# Refining a minibinder against a glyoxylase-like hydrolase

The target was a bacterial glyoxylase-like metal-dependent hydrolase (beta-lactamase superfamily II).

Target sequence: MTTITQIKGGTDNCYIVADDGKAILIDTASRPHLDKVIAECDKYEMKLIVLTHVHFDHAENAAELSKRYNIPVAVSKTDEELFEDFDRQPLSSYGLVGKLVLGLSLKVLRNTKVEKPENLIFVKEGDDLSSYGIKAKIIGLPGHTLGSIGVDVEQKHLFVGDELDNWVRPALGHLYYDFDAIKDSAQKIKDLGQRTIYYGHGKPTENKI

Starting binder: SYKENLVEFRTFMLDFARYVYPPGDPALAKSIEDIDSVFYILEAADEEGQANLDDDDDDFFRRRR

Computed backbone of the complex, before any changes:
């Protein structure tokens, strides 16, 4: 039976998806929360880390966790460049919530280098994670970053990274590199049908059609 | 609820500002003032939104009829 564990690093979420003792980790939180992530991951046979995108609050612990559990880190090839410089895909925002979050986020992003994992693999739309013990597929969700991806577990649990956020209520992601792309990705999420939606920020919600 | 989410979000933003700026940095005080100003607006919108919640067009995913 598939289980989902949310690990909160402040409002920055990462998730363990487990089935029959085998698990994948979706995002890794920022460095202050590493011990919390380890404490949860130690309960399982970890098989894979999936990064929805390469920003510090999702990716900062990826290299260390990959070494610790001797497992690969999956990311879109398009986001590989962000390990070197996040500002190759500069962020914009909308609304008061977006401006507030972006202002502080940029300060950290510009001063934080995310270590690139040695065991990095590349995934794209439609890739199947069953070989890692989890019945899931990769969904391309460009917009927040060009290489942003989601994970669709059993067509029931959809992990959307920052393409949508739930700071106060479910919304189009307030931070984006490409506004037209993030809107298209939000529509793509709606078109997938009923899912529980798991955000990079905020509590999970039901997608009802 | 919206109110619970506002409390959590405000707490997060204040903690984030303190993570970004060292104690005593004038930028921290300015950041806290900006956070407070935005949350004053968000709290006022909640009060008006509650008064206007008779519309069943109610979340991001359920806009179709």

All structures and effects on binding described here were computed, and none was measured experimentally.

## Step 1: V20->F/I35->A

V20->F/I35->A ranked lower than the starting binder. The new ring at position 20 reached target F56 and V108 but gave up valine's contacts with L104 and K107. Alanine 35 still met target L100, though with less nonpolar surface to offer. Either substitution could have been responsible.

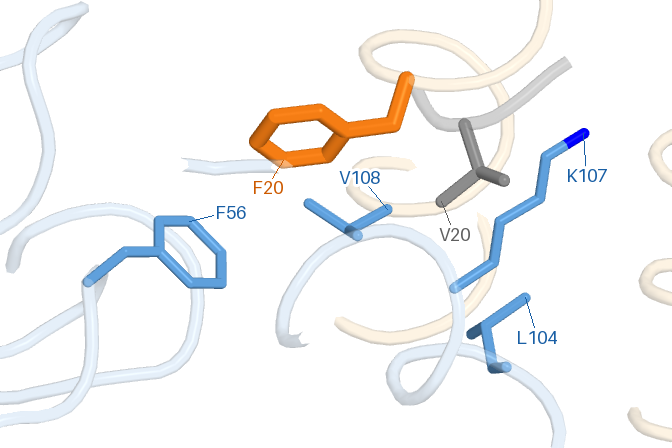
V20->F, with the old side chain in gray, the new one in orange, and target F56, L104, K107 and V108 in blue. Dashes in these pictures mark polar contacts in a single prediction; some don't hold up in repeat predictions, and the text doesn't count them.

## Step 2: L6->R

L6->R was expected to enhance affinity, and the variant became the parent sequence. In the binder's first helix, arginine lay against target V168 just as leucine had. Elsewhere, binder D46 gained a salt bridge to target R169, so the benefit may have been indirect.

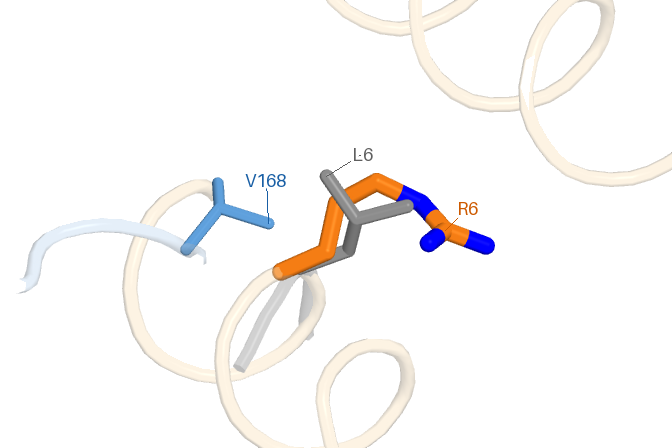
L6->R beside target V168.

## Step 3: Y21->T/D59->M/F61->L

The loop substitutions Y21->T/D59->M/F61->L left the ranking about the same. Threonine lost tyrosine's contact with target K107, position 59 stayed peripheral, and leucine lost phenylalanine's contacts with target P170, I197 and N207. These interactions appeared dispensable, but with nothing gained overall, the parent sequence stayed.

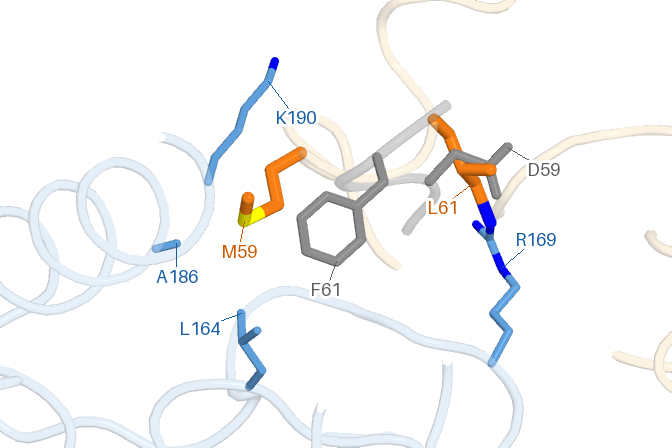
F61->L and D59->M near target L164, R169, A186 and K190, with the old binder overlaid on the new pose.

## Step 4: F60->Y

F60->Y was computed to be neutral and was not kept. In the binder's tail, tyrosine retained target L164, A186 and K190, while losing P170, A171 and a backbone hydrogen bond to K190. Either aromatic ring seemed acceptable here.

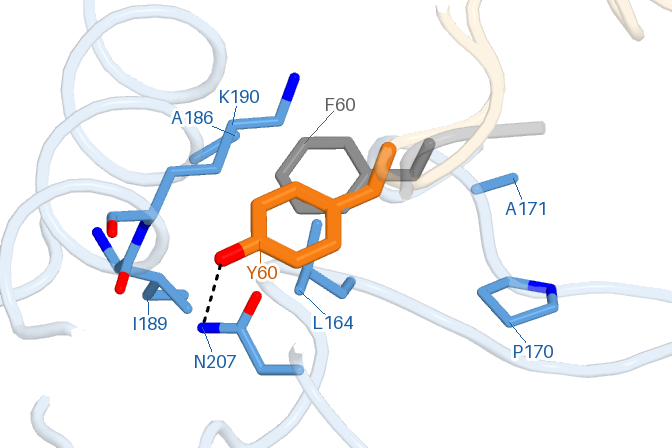
F60->Y among target L164, P170, A171, A186 and K190.

## Step 5: E8->D/Y19->K/D58->Y

E8->D/Y19->K/D58->Y was expected to hurt and was dropped. Binder D8 preserved the salt bridge to target K203, and Y58 gained contacts with target Y94, L172 and F179. However, lysine 19 lost tyrosine's contact with target V108, and neighboring V20 let go of target L104 and K107. Losses at the end of the first helix may have outweighed the gains in the tail.

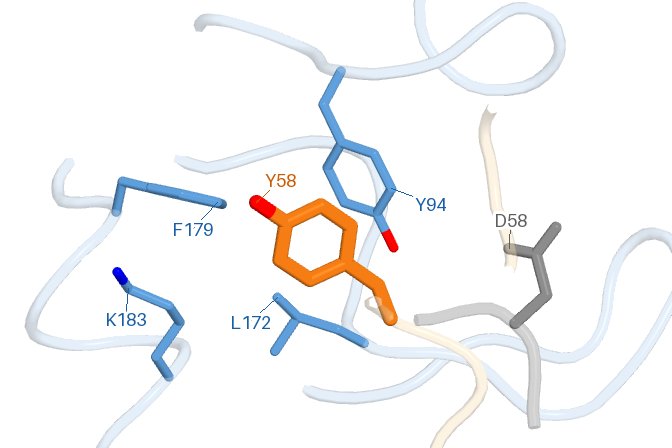
D58->Y near target Y94, L172 and F179, with the old binder overlaid on the new pose.

## Step 6: D57->Y

Predicted affinity was essentially unchanged by D57->Y, so the parent sequence remained. In the binder's third helix, aspartate had only grazed target Y94, P170 and A171. Tyrosine settled against target L172, but that contact brought no evident advantage.

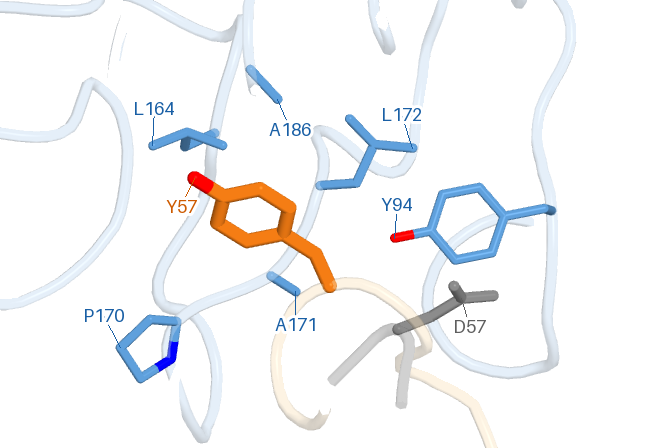
D57->Y with target Y94, P170, A171 and L172.

## Step 7: D57->E/D59->E/F61->L

D57->E/D59->E/F61->L ranked about level with the parent sequence and was set aside. None of the new side chains engaged the target consistently, and binder F60 lost target L164 and K190. As in step 3, the tail shed contacts at little apparent cost.

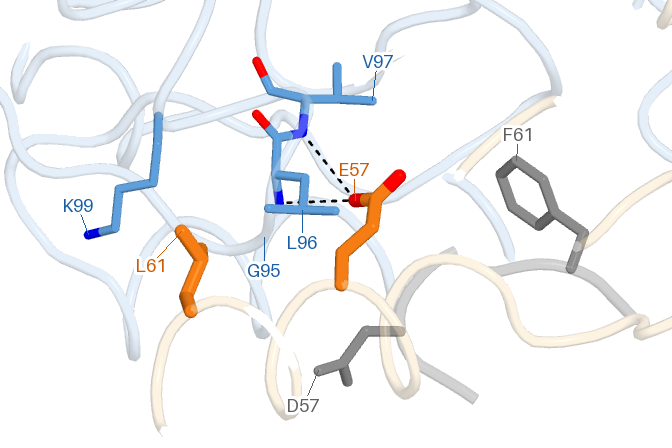
F61->L and D57->E with target G95, L96, V97 and K99, the old binder superimposed on the new pose.

## Step 8: F16->H/D58->I

F16->H/D58->I was computed to be unfavorable and was discarded. In the first helix, F16 had rested against target L104, S105 and V108. Histidine hydrogen-bonded to S105 and the L104 backbone but lost V108, while binder Y19 and V20 also lost contacts. Although I58 reached target Y94, L172 and F179, the result echoed step 5: extra tail packing seemed unable to offset a loosened first helix.

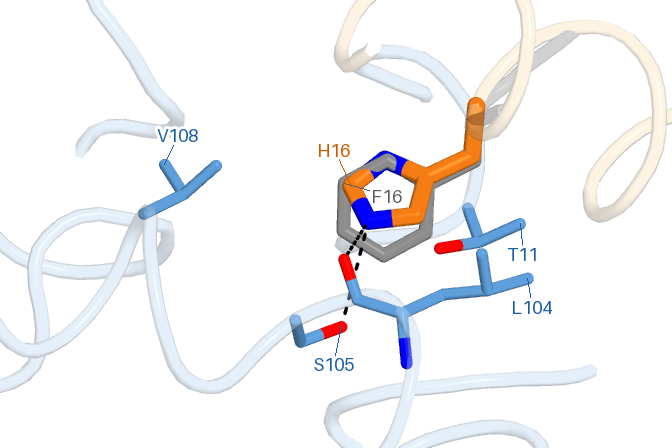
F16->H beside target T11, L104, S105 and V108.

## Step 9: D58->E/F60->Y

D58->E/F60->Y made no appreciable difference to the ranking and was not adopted. Position 58 went from brushing target R169 to having no stable partner. Y60 held target L164, A186 and K190, again suggesting that tyrosine could stand in for phenylalanine.

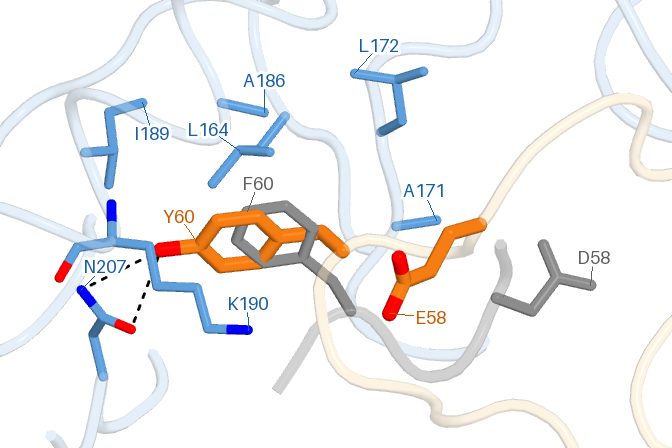
F60->Y and D58->E with target L164, A186 and K190.

## Step 10: Y2->M/R6->S

Y2->M/R6->S was expected to reduce affinity, so Y2 and R6 stayed. Methionine kept target R169 but lost V168, which the short serine scarcely reached. The salt bridge from binder D46 to target R169 also disappeared. Poorer coverage of the hydrophobic V168 was a plausible cause.

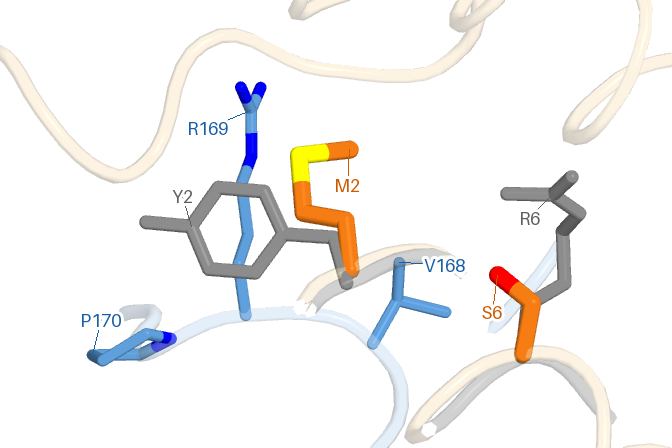
Y2->M and R6->S near target V168, R169 and P170.

## Step 11: E8->D/F60->V

E8->D/F60->V was expected neither to help nor to hurt, and was not retained. The shorter acid lost its salt bridge to target K203, and binder D46 lost its bridge to R169. Valine gave up target A186 but kept L164, P170 and A171 and added a backbone hydrogen bond to P170, perhaps compensating for those losses.

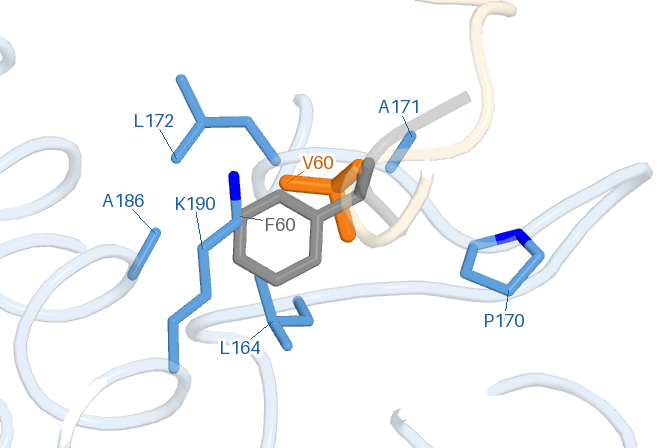
F60->V among target L164, P170, A171 and K190.

## Step 12: R6->D/M13->F/I41->L

R6->D/M13->F/I41->L ranked far lower and was rejected. In the parent sequence, R6 had contacted target V168, M13 had nestled among L100, V101 and L104, and I41 had met L96. The variant could not be placed reliably, leaving no new contacts to interpret. Charge reversal at position 6 or a rigid ring replacing flexible methionine might have contributed.

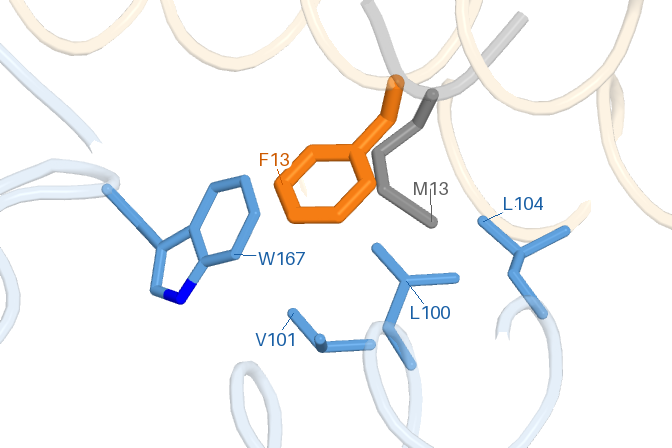
M13->F with target L100, V101, L104 and W167.

## Step 13: R6->F/M13->K/F16->R

R6->F/M13->K/F16->R was computed to be strongly unfavorable and went no further. Its position on the target was also uncertain. Besides replacing the arginine beside target V168, it put charges where binder M13 and F16 had covered target L100, V101, L104 and V108. Burying charges against such a nonpolar helix is costly, a likely but unisolated cause.

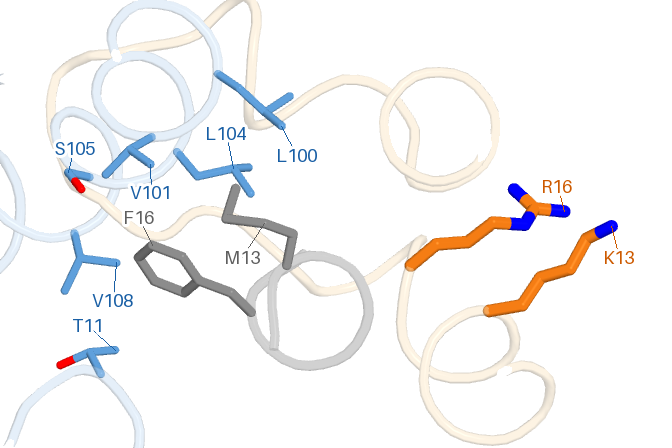
F16->R and M13->K near target L100, V101, L104 and V108, with the variant overlaid on the earlier pose.

## Step 14: F12->D/D57->Y

F12->D/D57->Y ranked higher, and both substitutions entered the parent sequence. In the first helix, position 12 exchanged packing against target T11 and W167 for a salt bridge to K8, which binder E8 now paired with too. Y57 met target L164 and P170, with a backbone hydrogen bond to the latter. Since D57->Y alone had been neutral, F12->D probably made the difference, by itself or together with the tyrosine.

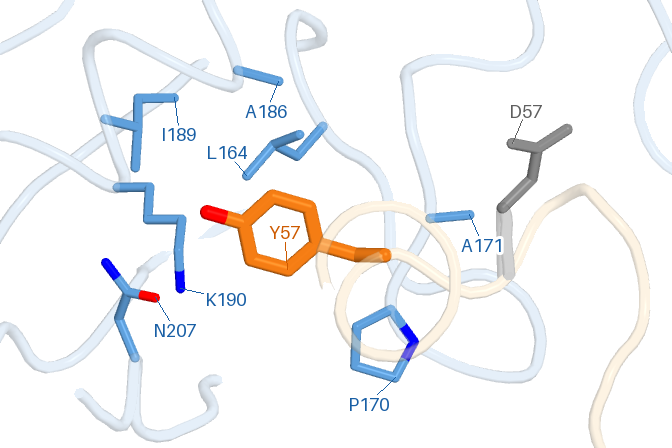
D57->Y near target L164, P170 and A171, with the old binder overlaid on the new pose.

## Step 15: F9->I/V38->I

F9->I/V38->I was expected to reduce affinity sharply and was dropped. From the first helix, F9 had spanned target V97, L100 and V101 on one side and loop residues W167 and V168 on the other. Isoleucine reached only W167. Because I38 preserved valine's contacts with target L96 and L100, the missing ring was the likelier explanation.

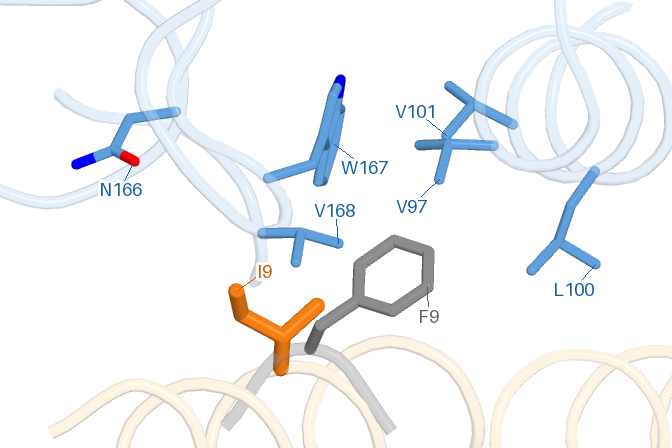
F9->I among target V97, L100, V101, W167 and V168.

## Step 16: V38->A/N52->D/L53->P

V38->A/N52->D/L53->P was computed to be favorable and was carried forward. In the second helix, alanine 38 kept target L96 but lost L100. Loop residue D52 formed a salt bridge with target R169, which asparagine had only skimmed, and P53 met target L96 where leucine had made no lasting contact. Both charge pairing and proline's rigidity may have helped, although their contributions could not be separated.

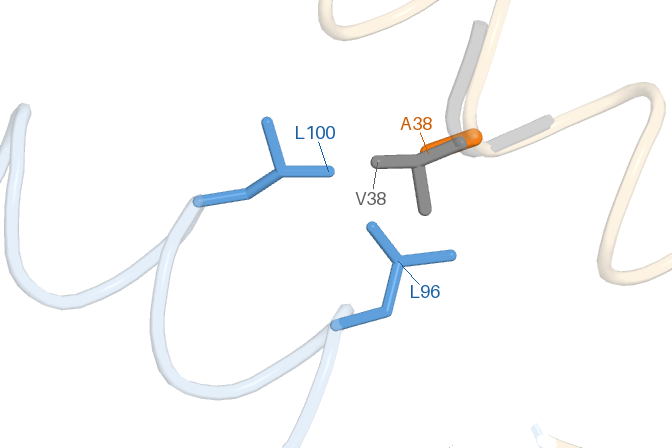
V38->A beside target L96 and L100.

## Step 17: F60->V

On its own, F60->V ranked lower, so phenylalanine stayed. The ring had lain against target L172, A186 and K190, whereas valine made only a backbone hydrogen bond to K190. Binder P53 also lost target L96, and D54 lost hydrogen bonds to the target backbone at L96 and V97. The contrast with step 11 suggested that tolerance for valine depended on the surrounding sequence.

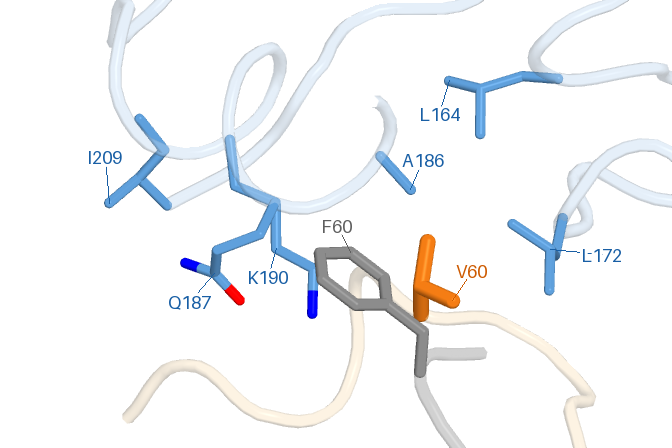
F60->V with target L164, L172, A186 and K190.

## The resulting design

The best design came from step 16 and ranked far higher than the start. It carried L6->R/F12->D/V38->A/N52->D/L53->P/D57->Y.

Final binder: SYKENRVEFRTDMLDFARYVYPPGDPALAKSIEDIDSAFYILEAADEEGQADPDDDYDDFFRRRR

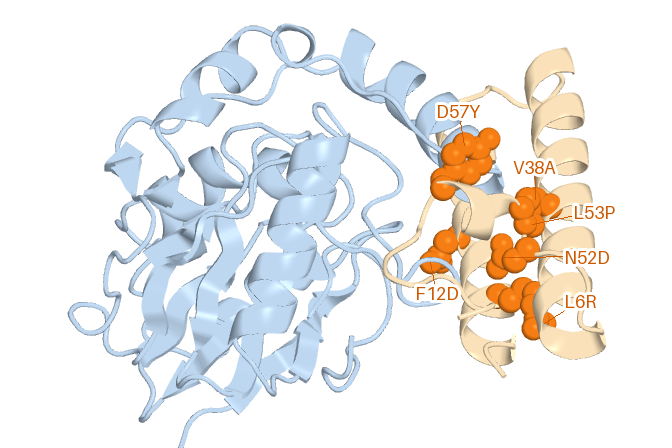
The final complex, with the target in pale blue, the binder in pale orange and the substituted side chains as orange spheres.

## What this target wants from a binder

The predictions favored a hydrophobic face on the binder's first helix: aromatic F9 bridging the target's V97 to V101 stretch and its W167/V168 loop, flexible M13 against target L100, V101 and L104, and F16, Y19 and V20 around target L104 to V108. At the helix's other end, they favored keeping Y2 and R6.

Around this core, the favored designs paired acids with the target's basic residues, placing binder E8 and D12 near target K8 and binder D52 near target R169. The tail was more forgiving, although the final design preferred phenylalanine to valine at position 60.

The changes to avoid, each seen only alongside other substitutions, were shrinking F9, adding bulk at position 13 or 20, and putting charged or more polar side chains at 13, 16 or 19. Extra tail contacts did not make up for lost packing along the first helix in these predictions.